Mutating a minibinder against an Actinomycetota cyclase

The target is a cyclase from Actinomycetota.

Target sequence: MTSVERTGVIDAPRDLVWAALAEFEAISAWAPDVDHSCLMTTQPDGVGATRRIQTARATIVETVTTWDPPGTLAYRITGLPPVLRDVTNTWRLTPSGDSTTVSLVTSIDAGPRPPQQLIARLAAKRFAAASERMIDGLARHLATTNGVAS

Starting binder sequence: GDEEIIVGDVDLEDEEALAAIFGGDPPVLREVRVKEDYDFDDIKKDLKKEYEDVDAMPYEEGIVLIAIEVDEDLEEALEKIDKILEKYKAPEQ

The predicted pose of the binder on its target:
């Protein structure tokens, strides 16, 4: 198991950051690598909610495994190369004054053998770069919309 | 090709999906035979000094496994790795 973490501070209250993540199907509105996203389940949120994501190079599927508003969202990622046996993302939101500290952890299991572990470590670097772009995109999205729906 | 992808027990069957993760060709894995009394932490430090796109771990007795991302010319990357590791390599028998 290889894990990588990226963090950022988003200038918005935790409830607003959570609301953006909680619109599970709408990730394409803020994640720069996502060209299109939609729900695959009639359930729009909570554990078991599933989305399809189209990037420039791949179609992936994400199924919620943890739904703990307003602090923790986790999901399993499938549609990746079979060598990546189990990939998860975990978002954690911590209040920081009027802002929010955001953590995104990607965990990768490619198997116990040395070649598998090295592939997982290299993939983790790529996921970390994508995570950094996602956190930046979320920050820009919340700053740009700056109005609060009431 | 297939030879750039496969080392040991890693089964890299989906080139399109791997390319999406690595932005091109999949990583290349290479085995390096090292001296019996090598210090792996020194090997990792030396690699990290010069080339962040390389990772390594112990594989079998006397063998270190190196993984190389192919963002640059593969031959050039392998030459840099070989130079870094020269003092750790086992003598040819």
């Amino acid at each position: 198991m290889t894990s990588v973490e990226r963090t950022g501070v988003i200038d918005a209250p935790r409830d607003l950051v959570w609301a953006a993540l909680a619109e599970f199907e709408a990730i394409s509105a803020w994640a720069p690598d996502v060209d299109h996203s939609c729900l695959m389940t009639t359930q729009p949120d909570g554990v078991g909610a599933t989305r399809r994501i189209q990037t420039a190079r791949a179609t992936i599927v994400e199924t919620v495994t943890t739904w703990d508003p307003p602090g923790t969202l986790a999901y399993r990622i499938t549609g990746l190369p079979p060598v990546l046996r189990d990939v998860t993302n975990t978002w954690r939101l911590t209040p920081s004054g009027d802002s929010t500290t955001v953590s995104l952890v990607t965990s990768i299991d490619a198997g116990p053998r040395p070649p598998q572990q090295l592939i997982a470590r290299l993939a983790a670097k790529r996921f970390a770069a994508a995570s950094e772009r996602m956190i930046d995109g979320l920050a820009r999205h919340l700053a740009t919309t700056n109005g609060v729906a009431s | 090709g297939d030879e750039e992808i496969i080392v040991g027990d890693v089964d890299l069957e989906d080139e399109e999906a791997l390319a999406a993760i690595f932005g091109g060709d999949p990583p290349v894995l290479r085995e390096v035979r090292v001296k019996e009394d090598y210090d792996f932490d020194d090997i990792k430090k030396d690699l990290k000094k010069e080339y962040e796109d390389v990772d390594a771990m112990p594989y079998e007795e006397g063998i270190v496994l190196i993984a190389i991302e192919v963002d640059e010319d593969l031959e050039e990357a392998l030459e840099k790795i070989d130079k870094i590791l020269e003092k750790y390599k086992a003598p040819e028998q």

Every structure and every verdict on binding here is computed, not measured.

Mutant 1. The parent, meaning the best binder so far, is initially the starting design. Its loop residue G23 grazes target R57. Does G23Q improve predicted binding? Result: No, it makes binding worse. The glutamine only brushes target R126. Glycine allows backbone angles that other residues resist, so the loop may be strained. The parent stays.

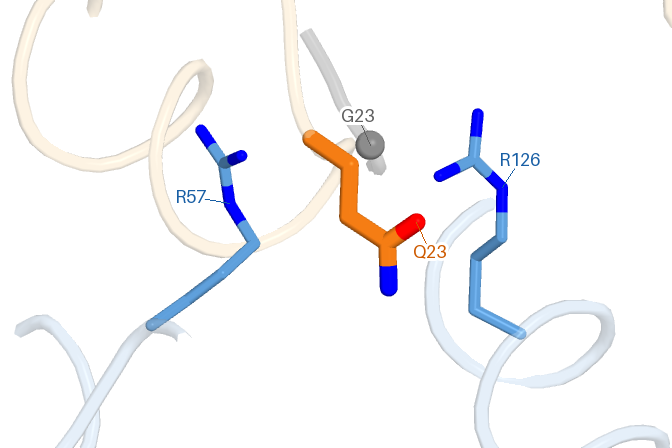
G23Q near target R57 and R126, with the old side chain gray, the new one orange and target residues blue. Each close-up shows one of several predicted models, with close polar atoms joined by dashes; a bond that most other predictions lack is treated as absent in the text.

Mutant 2. In the binder's second strand, A56 makes a backbone hydrogen bond to target R121, and Y59 rests against target P114 and P115. Is predicted binding preserved, improved, or reduced following A56M+Y59F? Result: Preserved, and the parent stays. M56 makes only glancing contact with R121, while F59 still covers both prolines. Contacts elsewhere come and go, but the tyrosine hydroxyl appears dispensable.

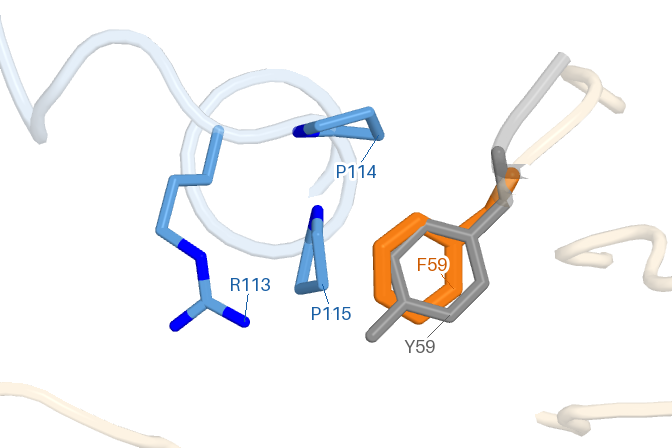
Y59F with target R113, P114 and P115.

Mutant 3. In the binder's first helix, E16 has no lasting target contact, while F22 lies against target L122, A123 and R126 and forms a backbone hydrogen bond with that arginine. Binder M57, in the second strand, meets target P114, Q117 and L118. Is the interaction likely to be reinforced by E16D+F22L+M57Q? Result: No, likely severely undermined. The mutant cannot be placed reliably on the target and is dropped. Shrinking one hydrophobic contact and making another polar could both hurt, but their effects cannot be separated.

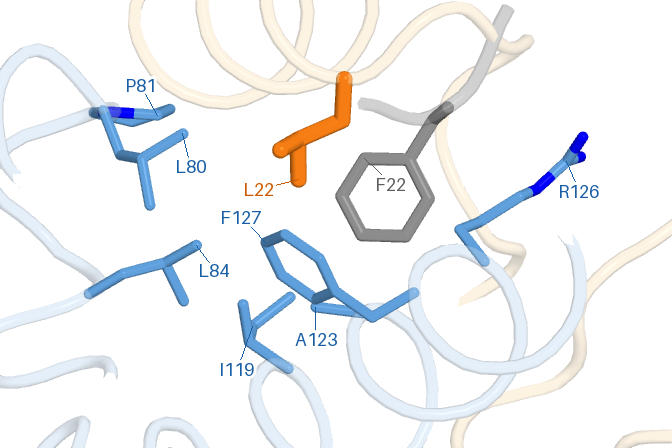
F22L, overlaid on the parent's pose, with target L80, P81, L84, I119, A123, R126 and F127.

Mutant 4. Binder L18, in the first helix, touches target P81, and M57 lies against target P114, Q117 and L118. Does L18V+M57F improve predicted binding? Result: No, it makes binding far worse, with no dependable bound arrangement. Valine is shorter than leucine and less suited to helices, and phenylalanine is bulkier than methionine, so either could be responsible. The parent stays.

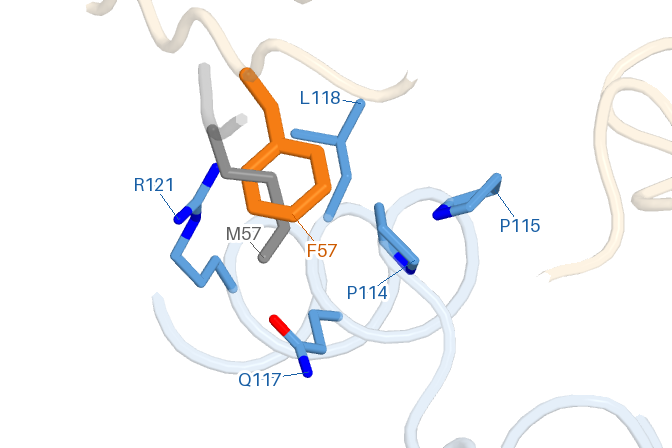
M57F with target P114, P115, Q117, L118 and R121.

Mutant 5. Binder F22 sits against target L122, A123 and R126. Binder D55, in the second strand, touches target L118 and forms a salt bridge with target R121. Is predicted binding preserved, improved, or reduced following F22Y+D55L? Result: Greatly reduced. No credible complex emerges, and the parent stays. Leucine cannot form the salt bridge, and tyrosine brings a hydroxyl to a largely nonpolar contact; either or both may matter.

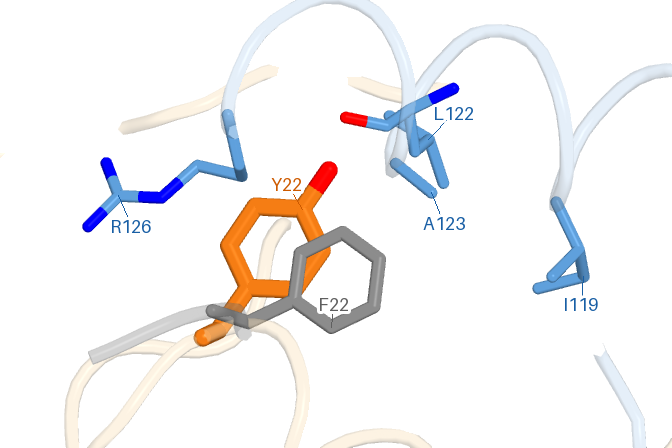
F22Y with target I119, L122, A123 and R126.

Mutant 6. Binder M57 again starts out against target P114, Q117 and L118. Is the interaction likely to be reinforced by M57F alone? Result: No, likely severely undermined, again without a trustworthy placement. This mutation is enough to account for mutant 4, leaving the effect of L18V unknown. A flexible methionine can probably mold to this surface where a rigid ring cannot. M57 stays.

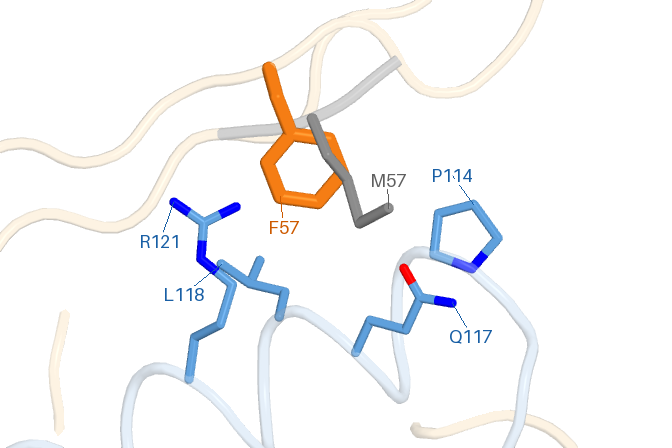
M57F with target P114, Q117, L118 and R121.

Mutant 7. Binder D9, in a loop, leans on target R113 and forms a salt bridge with it. Does D9E improve predicted binding? Result: No, it's roughly neutral. E9 holds no steady target contact, while binder D53 gains a salt bridge to target K125. The R113 pairing may be peripheral, or its loss may be offset. The parent stays.

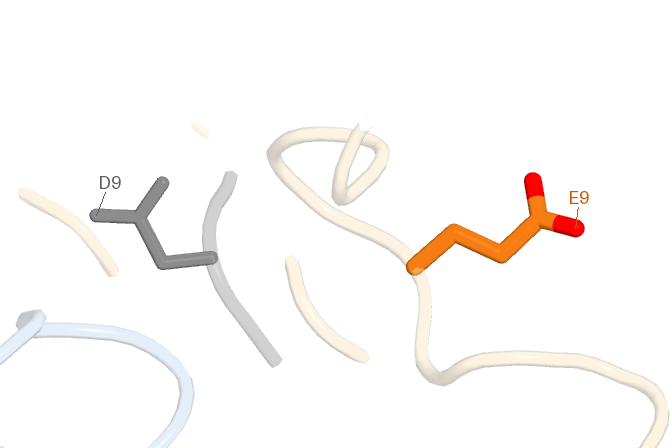
D9E, with the parent overlaid on the new pose and no target residue close enough to draw.

Mutant 8. Binder L12, in the first helix, has no regular target contact. D55 touches target L118 and pairs with R121, and L65, in the third strand, meets target P114, P115 and L118. Is predicted binding preserved, improved, or reduced following L12S+D55E+L65I? Result: Reduced, so the parent stays. S12 remains uninvolved, I65 keeps the same partners, and E55 adds contact with target L122 and a salt bridge to K125. These contacts do not explain the decline; losing L12 might disturb the binder's own fold.

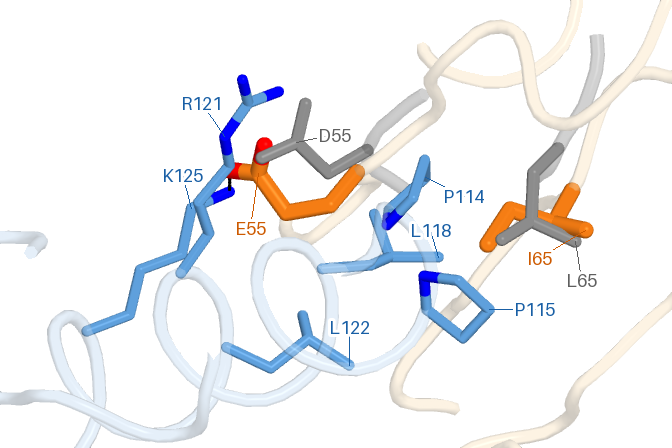
D55E and L65I with target P114, P115, L118, R121, L122 and K125.

Mutant 9. Binder I21, in the first helix, nestles among target P81, L84, A123 and R126. Is the interaction likely to be reinforced by I21F? Result: Yes, likely reinforced. F21 gives up L84, keeps the other partners and reaches target L80 and F127. The larger ring probably fills this hydrophobic hollow between a target loop and helix more completely. This mutant becomes the parent.

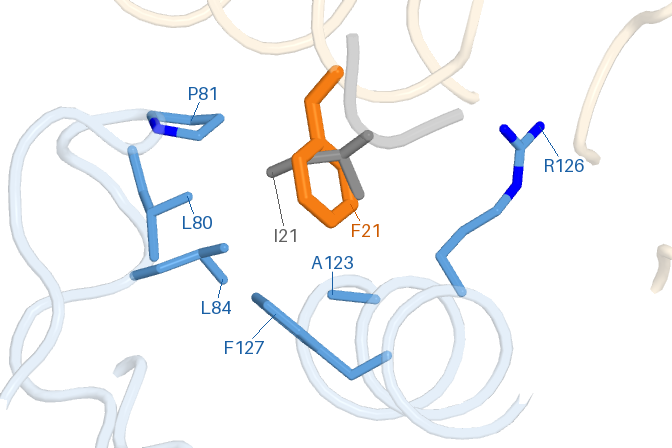
I21F with target L80, P81, L84, A123, R126 and F127.

Mutant 10. Binder K48, in the second helix, sits near the like-charged target K125. A56 makes its backbone hydrogen bond to target R121, and loop residue E69 touches target L122 and forms a salt bridge with R126. Does K48S+A56R+E69I improve predicted binding? Result: Yes. S48 makes no steady contact, and I69 lies against L122 while binder D53 takes over the R126 salt bridge. R56 keeps the backbone bond but puts positive charge beside R121. Less repulsion at K125 and a nonpolar partner for L122 are plausible reasons, though neither is isolated. All three mutations carry forward.

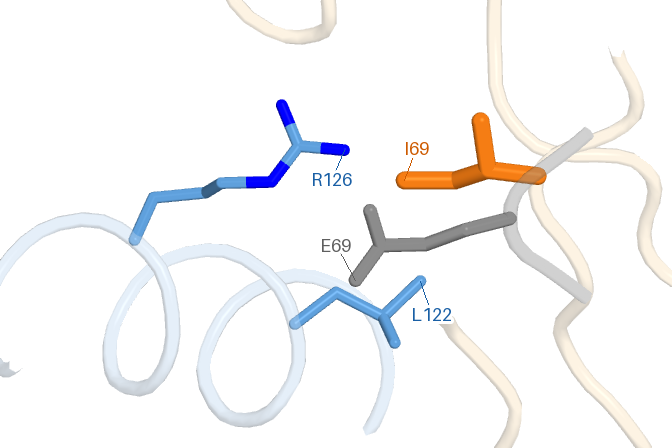
E69I with target L122 and R126.

Mutant 11. Binder Y59 covers target P114 and P115. Is predicted binding preserved, improved, or reduced following Y59Q? Result: Reduced. Q59 reaches only P114, and binder E52 loses its backbone hydrogen bond to target K125. Since phenylalanine was tolerated in mutant 2, the likely requirement is an aromatic face, which stacks well against proline rings. Y59 stays.

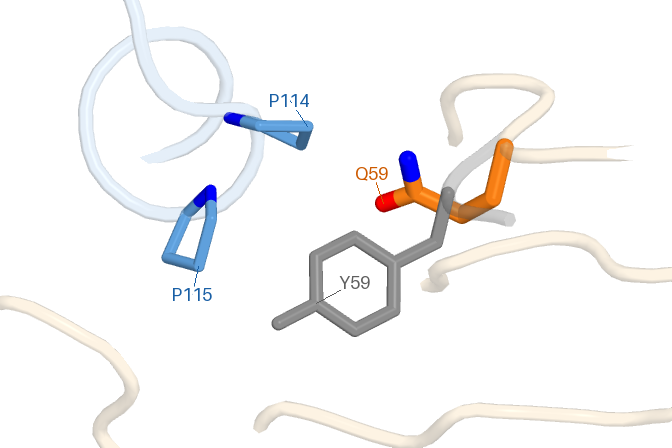
Y59Q with target P114 and P115.

Mutant 12. Binder L65 touches target P114, P115 and L118. Is the interaction likely to be reinforced by L65V? Result: No, likely left as is. The shorter V65 loses P115 but keeps the others. Valine suits a strand, and binder Y59 still covers P115, which may explain the tolerance. The parent stays.

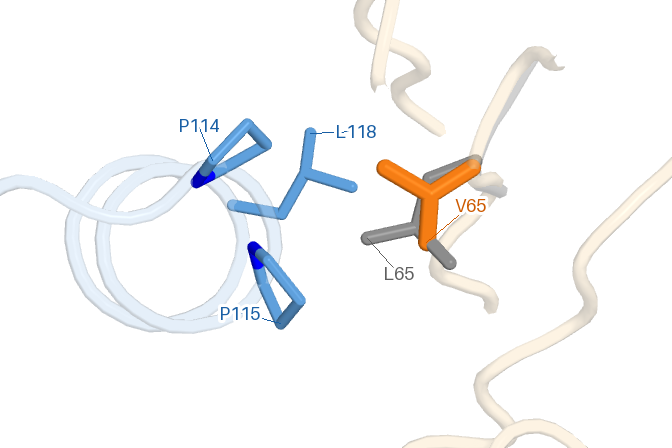
L65V with target P114, P115 and L118.

Mutant 13. Neither the binder's loop residue G8 nor its helical L12 has a lasting target contact, while D55 touches target L118 and pairs with R121. Does G8Q+L12T+D55W improve predicted binding? Result: No, it makes binding far worse, leaving no reliable model of the complex. As in mutant 5, the acid at position 55 is gone, but the other mutations could also upset the fold. The parent stays.

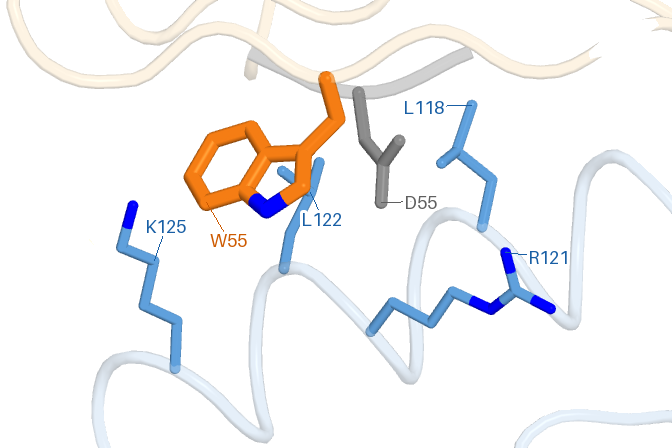
D55W with target L118, R121, L122 and K125.

Mutant 14. Binder L18 now touches target P81 and V83, and R56 makes a backbone hydrogen bond to target R121 despite their like charges. Is predicted binding preserved, improved, or reduced following L18F+R56A? Result: Improved. F18 lies against target I119, L122 and A123, while binder F21 moves off A123 and R126 to reach target A58 and I60. The restored A56 only skims target L118 and R121. Broader hydrophobic coverage and relief of repulsion could both contribute. This mutant becomes the parent.

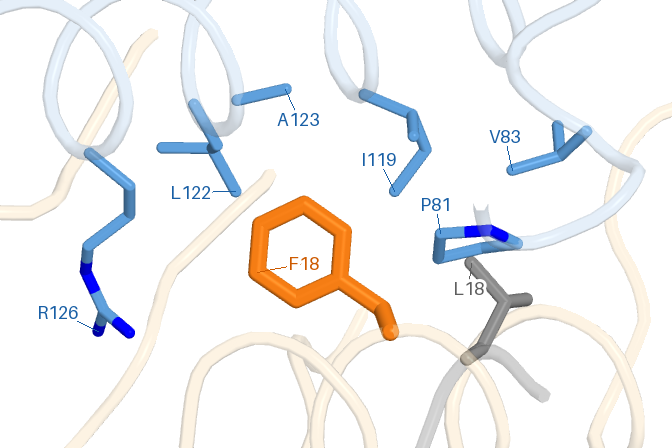
L18F with target P81, V83, I119, L122, A123 and R126.

Mutant 15. Binder D55 lies against target L118 and R121, forming a salt bridge with the latter, and Y59 covers target P114 and P115. Is the interaction likely to be reinforced by D55E+Y59Q? Result: No, likely undermined. E55 leaves L118 for L122 and moves its salt bridge to target K125, while Q59 again misses P115. Y59Q was unfavorable alone, so the glutamate's share is uncertain. The parent stays.

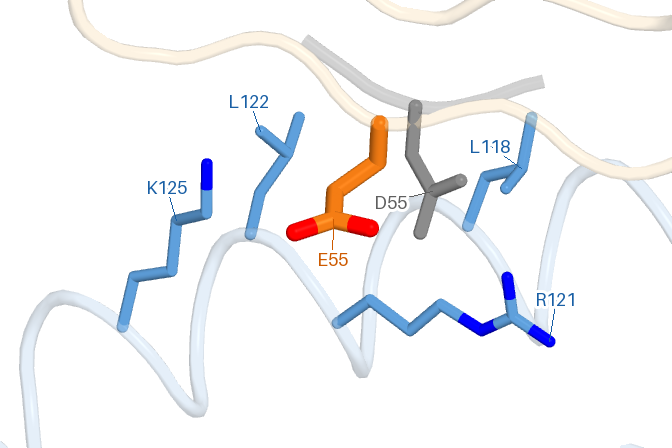
D55E with target L118, R121, L122 and K125.

Mutant 16. The parent's D55 pairs with target R121, M57 meets target P114, Q117 and L118, and Y59 covers both prolines. Does D55E+M57A+Y59Q improve predicted binding? Result: No, it makes binding worse. E55 touches target L118, R121 and L122 without a salt bridge, A57 merely grazes L118 and R121, and Q59 reaches only P114. Thinner coverage of the target helix is a likely cause. Alanine at least permits a bound arrangement, consistent with bulk being the problem for M57F. The parent stays.

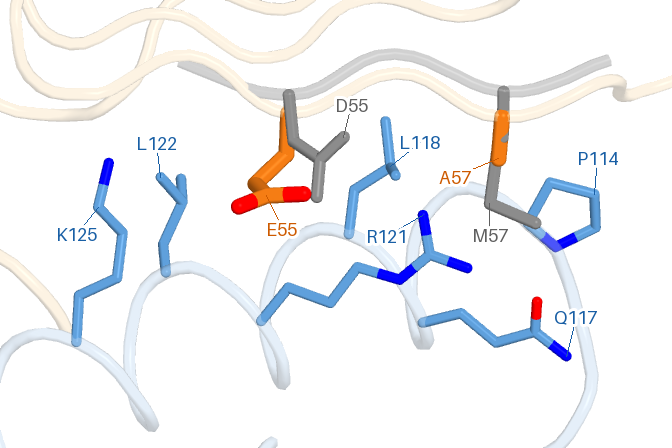
D55E and M57A with target P114, Q117, L118, R121, L122 and K125.

The best design overall is mutant 14, which differs from the start by L18F+I21F+K48S+E69I. Its interface is modelled with confidence, and it is predicted to bind far better than the starting design.

Final binder sequence: GDEEIIVGDVDLEDEEAFAAFFGGDPPVLREVRVKEDYDFDDIKKDLSKEYEDVDAMPYEEGIVLIAIIVDEDLEEALEKIDKILEKYKAPEQ

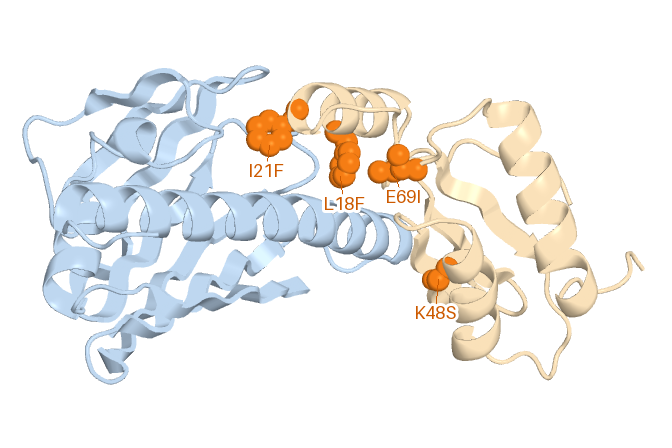
The final complex, with the target pale blue, the binder pale orange and side chains that differ from the start as orange spheres.

For this target, the predictions favor hydrophobic cover over the helical stretch from P114 to F127 and the neighboring loop. Binder F18 meets target I119, L122 and A123; F21 meets A58, I60, L80 and P81; and F22 meets L84, A123, R126 and F127. Of these rings, only F21 shows a predicted gain in isolation. Around target P114, P115 and L118, the preference is for flexible methionine at binder position 57, an aromatic ring at 59 and an aliphatic residue at 65, where leucine or valine serves.

The target's R121, K125 and R126 appear to suit acidic partners and backbone hydrogen bonds. Binder D55 pairs with R121 and D53 with R126, and the best design has no positive charge at 48 or 56. Every mutant replacing D55 or F22 fares worse, although always with other mutations present. The predictions argue most directly against phenylalanine at 57 and glutamine at 23 or 59, and they show that an extra salt bridge need not mean a better design.